User: The target is a DUF695 domain-containing protein: MLYDGGMTDENCTTTTVRMFPDYADTVLWLVFPIDYEDTGLSPDLIHQLDAWEQSYYEALDADFNWKSAEEARTFTQTGIDLAGQVANELGEEFVVEFASYEHHAPTYTVQSRSPADNDEAFAAFSTIVAELDAEDERAAQLVAEAGPDGEWTAYAPLSGETFTPGKHVPRTEDVD

The starting design is a 65-residue minibinder: MPPLSPAAERIYRLVSRGYDPEAYRRFLAFLVRNPGDEIEITIGGRVELIFDVRSLRESIRRLRQ

Predicted structure:
Amino acid sequence: MLYDGGMTDENCTTTTVRMFPDYADTVLWLVFPIDYEDTGLSPDLIHQLDAWEQSYYEALDADFNWKSAEEARTFTQTGIDLAGQVANELGEEFVVEFASYEHHAPTYTVQSRSPADNDEAFAAFSTIVAELDAEDERAAQLVAEAGPDGEWTAYAPLSGETFTPGKHVPRTEDVD
Amino acid sequence: MPPLSPAAERIYRLVSRGYDPEAYRRFLAFLVRNPGDEIEITIGGRVELIFDVRSLRESIRRLRQ
């Protein structure tokens, strides 16, 4: 059992959750988007976050500009309110950061001063953070072991395509 | 079209020795051409690391409708 020293877990440092829409079916991000179904947040809050996300897309014209300054302001104001609600559910170990797309809007940051209002959400996000930290540590070790001349490749199993970052092969260019 | 998710940038930064905008752009193009749940990374020819790009794939798929 890990009860004595291990449960004080150094991963209890403050973690930043970012809020922004970016066409990922969620507005909640650590490094990558977190599906609403995996967050453990209250259903009411999830519904509001999803509605806020959709309102952002509806507030843009075909060139991805705000249809009006009022809609940009509303996006910011609603985002600030929702960031506070997310912070309250997650508790003091998480900071919620919202950098509005409204021109000149300052980045909003909020952190609850109390433990999580929602234990399920706290547990879900804490598990994701622990997995991210373990993965980052593994990657750092692999890069270090490969040495300064070590190179990497990426492989897409579904297509069989391989990516190599250091070599540019002149063919049909990567234009997608 | 909005920029791809921070997940792609994270993967690139973890495995690369420094940020190269041109290599990163080609990596994004690789991801766009290969919308899968996971990408396998080999570092130094000896190890594999699997990264979850699931939500990046979903965003790309929705935008292509």

Where do they meet?

Advisor: The binder's first strand pairs with the target strand around Trp152 to Ala156. Its helices reach target Phe163, a target helix spanning Leu132 to Ala146, and a patch near target Phe20. Every structure and outcome here is computed, not measured. Each variant is compared with the template, the best design so far.

User: What's Asn34His + Leu49Ile likely to do to binding?

Advisor: Likely diminish it. In the template, loop residue Asn34 hydrogen-bonds to target Ser159 and Glu161, while strand residue Leu49 rests on target Ala139. The variant has no reliable pose, so neither edit can be singled out.

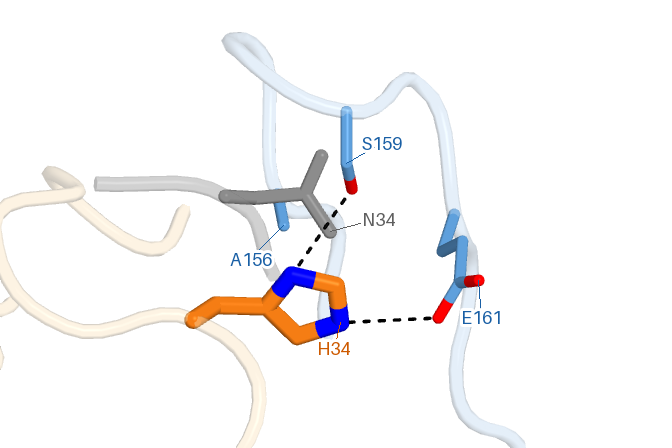
Asn34His beside target Ala156, Ser159 and Glu161, with the old side chain gray, the new orange and target residues blue. These views use one predicted model apiece and draw its polar contacts as dashes; the description keeps to bonds found in a majority of the models.

User: How does Pro2Ser + Glu40Val compare with the template in predicted affinity?

Advisor: It falls short. Pro2 has no steady contact, but Glu40 pairs backbones with target Tyr155 and lies against Pro157. Valine generally suits strands, yet the variant's placement is uncertain and the cause unclear.

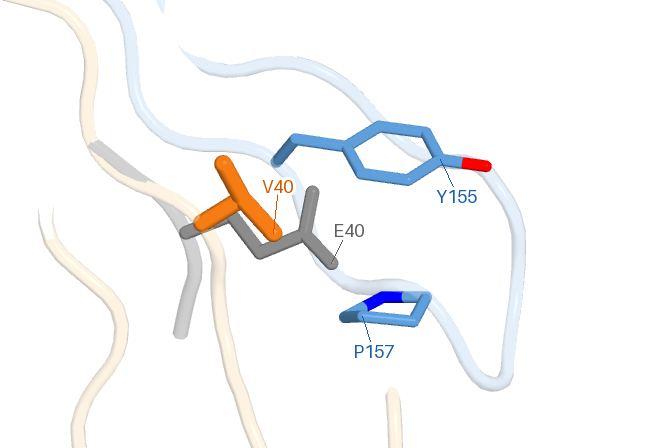
Glu40Val laid onto the template's pose, near target Tyr155 and Pro157.

User: Is Arg25Glu + Asn34His a poorer binder?

Advisor: Yes, it is predicted to be poorer. Arg25, in the second helix, has no lasting target contact, and no dependable pose shows whether histidine keeps Asn34's hydrogen bonds. Either edit could be responsible.

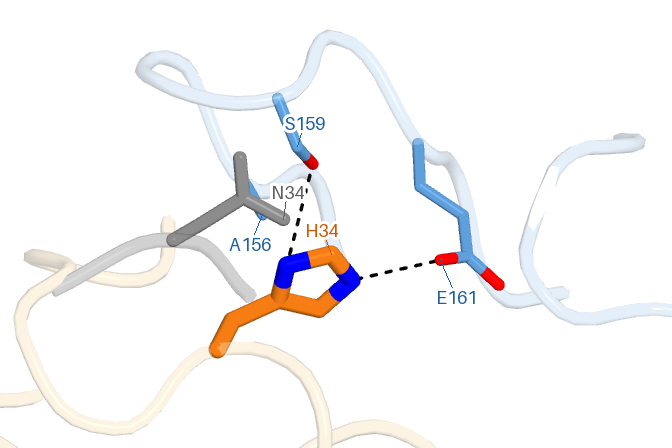
Asn34His with target Ala156, Ser159 and Glu161.

User: Does Arg33Lys + Leu49Trp bind less well?

Advisor: Yes, far less well in the prediction, with no clear pose. Lysine keeps the charge but may not reproduce Arg33's salt bridge to target Glu161. Tryptophan may also crowd the target helix where Leu49 meets Ala139.

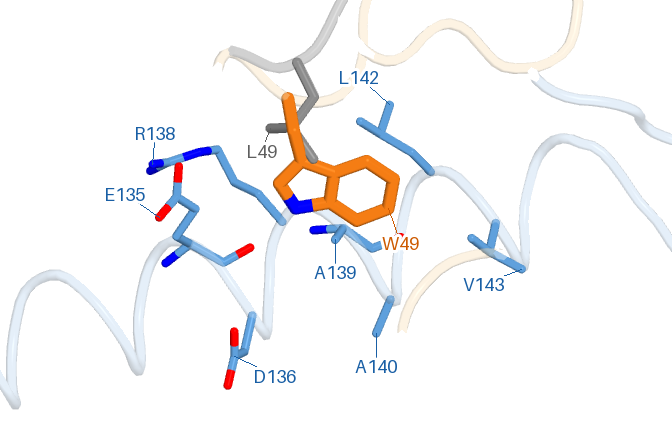
Leu49Trp laid onto the template's pose, along target Glu135 to Val143.

User: What verdict would you give Val15Ala + Glu58Phe?

Advisor: Favourable; predicted binding rises sharply, and this becomes the template. Ala15, in the first helix, still touches target Trp152. Glu58, in the third strand, only grazes target Tyr23, whereas Phe58 lies against target Glu135. The binder shifts, bringing Pro3 onto target Phe20 and Trp29 and Pro6 onto Arg18, while Ile43 leaves Leu142. Removing a negative charge near an acidic helix plausibly helps, though the edits' shares are unknown.

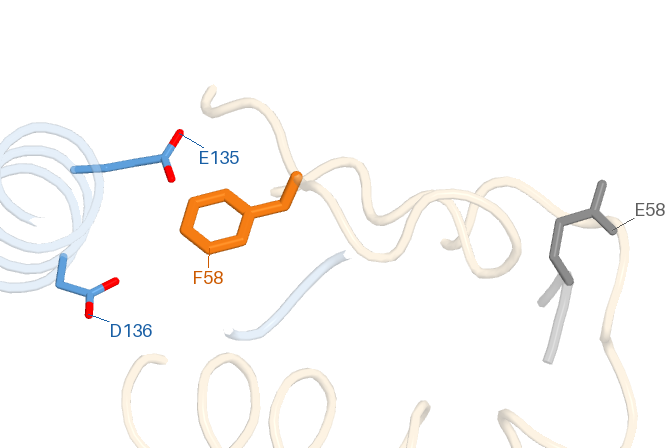
Glu58Phe near target Glu135 and Asp136, with the old binder laid onto the new pose.

User: True or false: Leu14Ile + Arg57Leu would cost some binding.

Advisor: True; the predicted loss is large. Helical Leu14 covers target Asp136, Ala139 and Ala140, but isoleucine, branching nearer the backbone, reaches only Ala139. Leu57 gives up arginine's contact with target Phe32, and binder Arg17 loses its hydrogen bond to target Gly147.

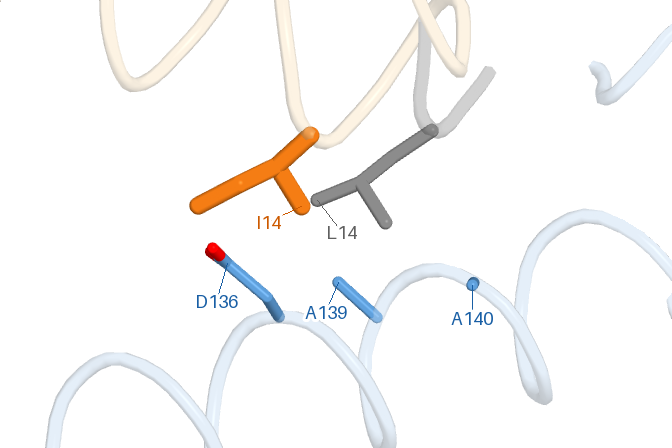
Leu14Ile beside target Asp136, Ala139 and Ala140.

User: What's Arg26Val + Ile41Phe likely to do?

Advisor: Likely weaken binding greatly. Val26, in the second helix, touches target Phe163 and His168 but cannot make arginine's hydrogen bonds to the backbone of Thr164 and Pro165. Phe41 keeps the strand's contacts with target Trp152 and Ala154, yet its bulk may disturb neighbours: binder Ala23 leaves target Pro165, and Phe30 leaves Tyr155.

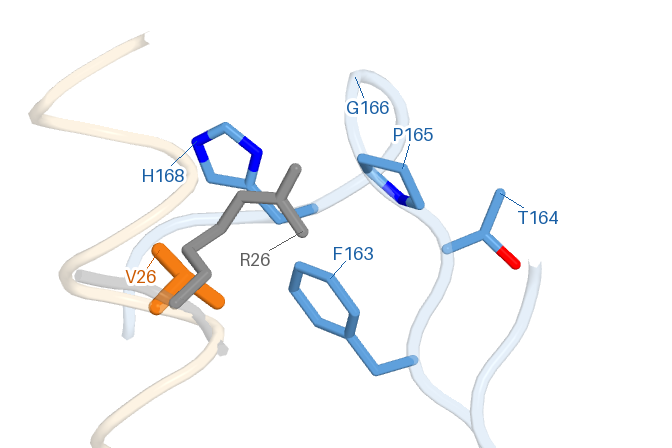
Arg26Val beside target Phe163 to Gly166 and His168.

User: How does Leu14Phe + Ile41Val compare?

Advisor: Its predicted affinity falls far short. Phe14 loses target Ala140, and the smaller Val41 loses target Ala154. With both larger and reshaped or smaller replacements faring badly, these positions may need a close fit, although none is tested alone.

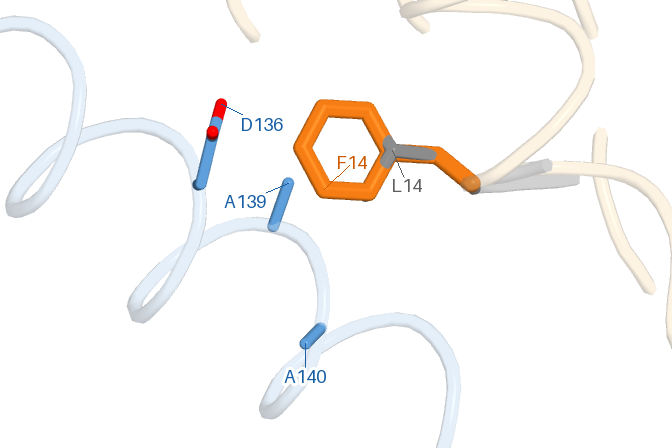
Leu14Phe against target Asp136, Ala139 and Ala140.

User: Is Tyr12Met + Phe30Arg a poorer binder?

Advisor: Yes, predicted to be much poorer, with no trustworthy pose. Tyr12 leans on target Trp152, while Phe30 reaches from the second helix across target Ala154 to Ala156 and Glu161 to Phe163. Arginine probably fills that broad, largely nonpolar patch badly, and losing the tyrosine ring may contribute.

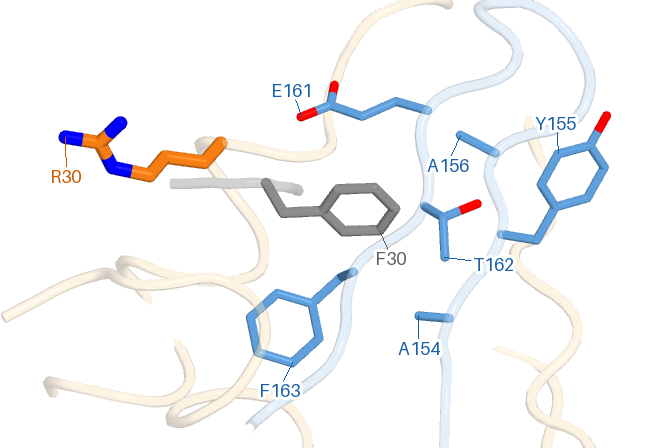
Phe30Arg laid onto the template's pose, over target Ala154 to Ala156 and Glu161 to Phe163.

User: Does Pro6Met + Glu40Tyr bind less well?

Advisor: No, about as well by prediction, so the template stays. Met6 keeps target Arg18 and adds Val31. Tyr40 loses packing against target Tyr155 but retains the backbone pairing, which needs no particular side chain. Binder Arg17 loses its bond to target Gly147. Gains and losses may cancel.

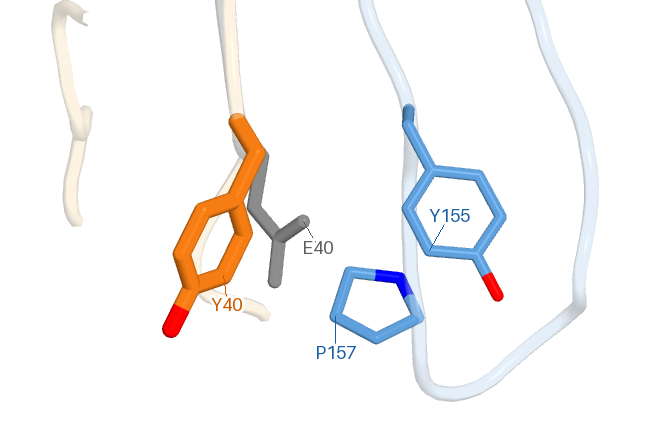
Glu40Tyr with target Tyr155 and Pro157.

User: Your verdict on Pro3Ser + Asn34His?

Advisor: Favourable; modelled binding goes up, and both edits enter the template. Ser3, near the N-terminus, keeps target Phe20 and Trp29 and adds a hydrogen bond to Asp22, which proline cannot donate. His34 preserves the bonds to target Ser159 and Glu161 and packs against the latter, while binder Leu56 gains target Pro33. Asn34His also appears in two weaker variants, so its effect may depend on context, or serine may supply the gain.

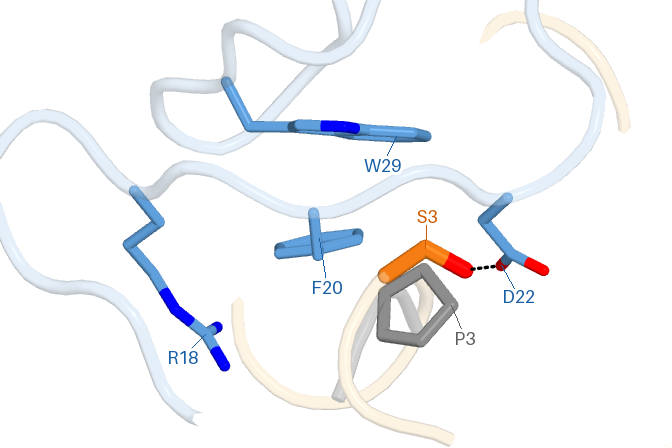
Pro3Ser among target Arg18, Phe20, Asp22 and Trp29.

User: True or false: Phe30Met + Thr42Ile would cost binding.

Advisor: True; predicted binding drops steeply and the pose becomes uncertain. Thr42 pairs with target Thr153 through its backbone, which isoleucine could in principle also do. Methionine lacks Phe30's flat ring, so that patch may need an aromatic shape as well as a nonpolar surface.

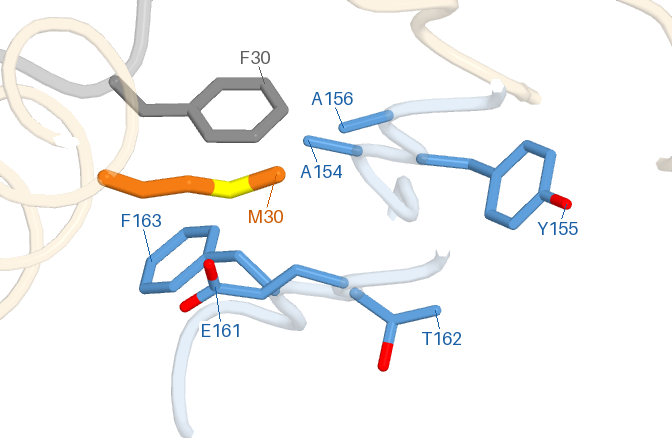
Phe30Met with target Ala154 to Ala156 and Glu161 to Phe163.

User: What's Pro2Gly + Phe27Asp likely to do?

Advisor: Likely reduce binding severely; no convincing pose emerges. Pro2 now rests on target Phe20 and bonds through its backbone to Arg18, and glycine may loosen it. Helical Phe27 touches target Trp152 and Phe163, where aspartate would put a charge against aromatic rings.

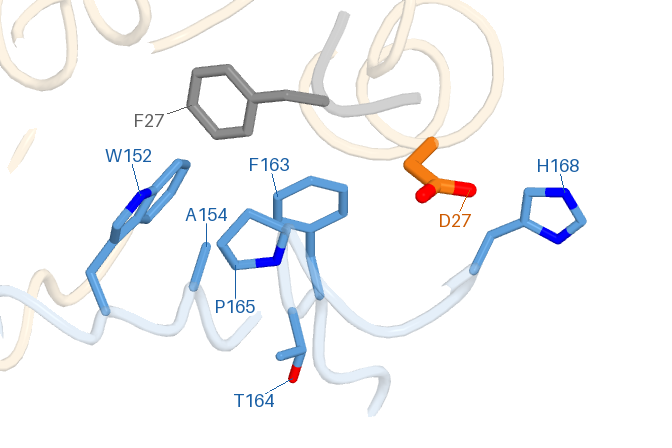
Phe27Asp laid onto the template's pose, near target Trp152, Ala154 and Phe163.

User: How does Met1Ser + Ser5Pro compare?

Advisor: It outperforms the template in predicted affinity and replaces it. Met1 has no steady contact, whereas Ser1 hydrogen-bonds to target Asp22. Neither residue at position 5 engages the target, though proline might steady the start of the first helix. Either edit could contribute.

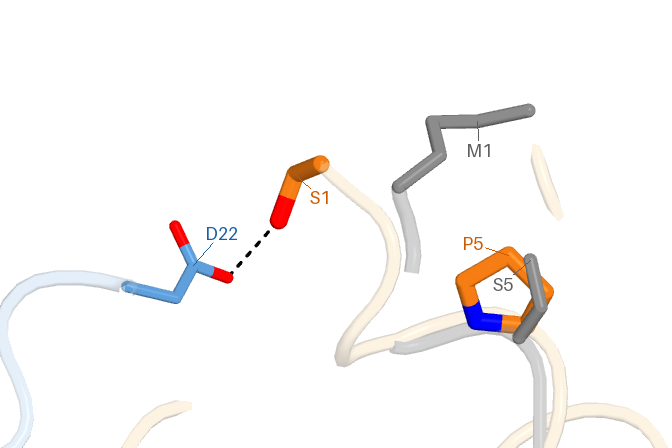
Met1Ser and Ser5Pro, shown with target Asp22.

User: Is Arg10Met + Ala15Val a poorer binder?

Advisor: Yes, far poorer in the prediction. Met10, in the first helix, keeps target Val31 but loses Leu132 and the salt bridges to Glu135 and Asp136, a plausible major cost. Val15 still touches target Trp152, but its bulk may displace the helix. Binder Pro2 and Pro6 leave target Arg18 and Leu14 leaves Ala140, despite new contacts with target Leu142 and Val143 elsewhere.

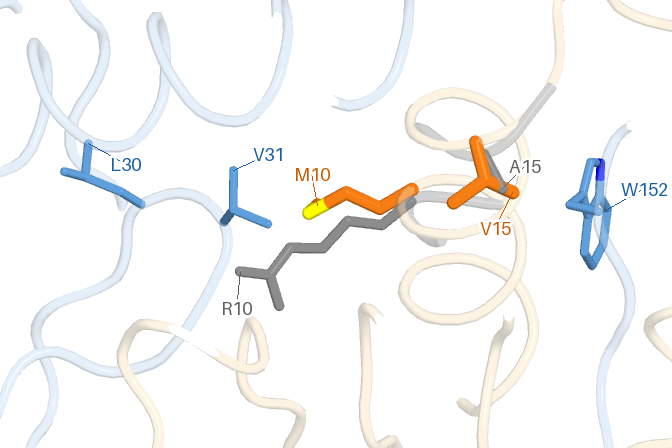
Arg10Met and Ala15Val near target Leu30, Val31 and Trp152, with the old binder laid onto the new pose.

User: Does Pro2Leu + Ala7Phe bind less well?

Advisor: Yes, it is expected to bind less well. Leu2 keeps proline's contacts with target Arg18, Phe20 and Tyr101, and Phe7, like alanine, only brushes target Val31. Binder Glu40 stops packing on target Tyr155, but the contacts hardly explain the drop.

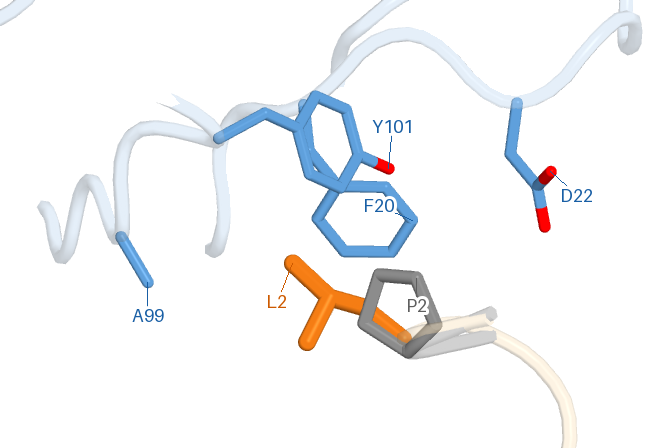
Pro2Leu among target Phe20, Asp22, Ala99 and Tyr101.

User: Your verdict on Ile39Tyr + Ile60Asn?

Advisor: Unfavourable; computed binding falls a long way. Tyr39, in the first strand, keeps target Ala156. Ile60, in the third, covers target Ala139 and Leu142, whereas polar Asn60 scarcely reaches Leu142, probably a poor match for this nonpolar face. The binder's N-terminus also loses target Arg18, Asp22 and Tyr101 contacts, and gains elsewhere, including an Arg57 salt bridge to target Glu135, do not compensate.

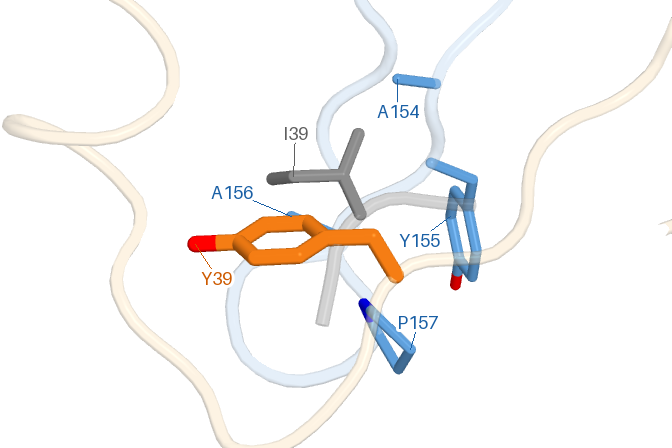
Ile39Tyr beside target Ala154 to Pro157.

User: Which design is best overall?

Advisor: The one carrying Met1Ser + Pro3Ser + Ser5Pro + Val15Ala + Asn34His + Glu58Phe. It has a confidently modelled interface and is predicted to bind far better than the start: SPSLPPAAERIYRLASRGYDPEAYRRFLAFLVRHPGDEIEITIGGRVELIFDVRSLRFSIRRLRQ

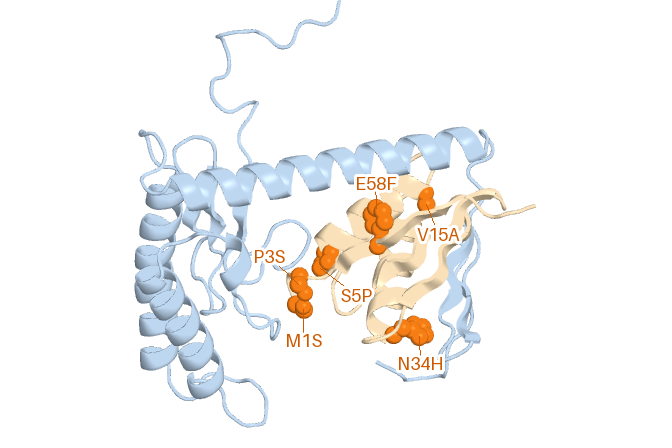
The final complex, with the target pale blue, the binder pale orange and side chains that differ from the start as orange spheres.

User: What does this target want from a binder?

Advisor: Because the edits come in pairs, individual preferences are inferences. The predictions favour a strand at binder positions 40 to 44 pairing with target Glu151 to Tyr155. Around it, they favour aromatic Phe27 and Phe30 by target Phe163, and Ile41 and a small Ala15 by target Trp152.

Along the target helix, they favour nonpolar Leu14, Phe58 and Ile60, with Arg10 meeting target Glu135 and Asp136. At the edges, they favour Arg26 bonding to the target backbone, Pro2 on target Phe20, and serines at 1 and 3 bonding to target Asp22.

They count against putting charged or polar groups on the nonpolar patches, reshaping Leu14 or Ile41, replacing the Phe30 ring, and giving up the polar contacts of Arg10 or Arg26.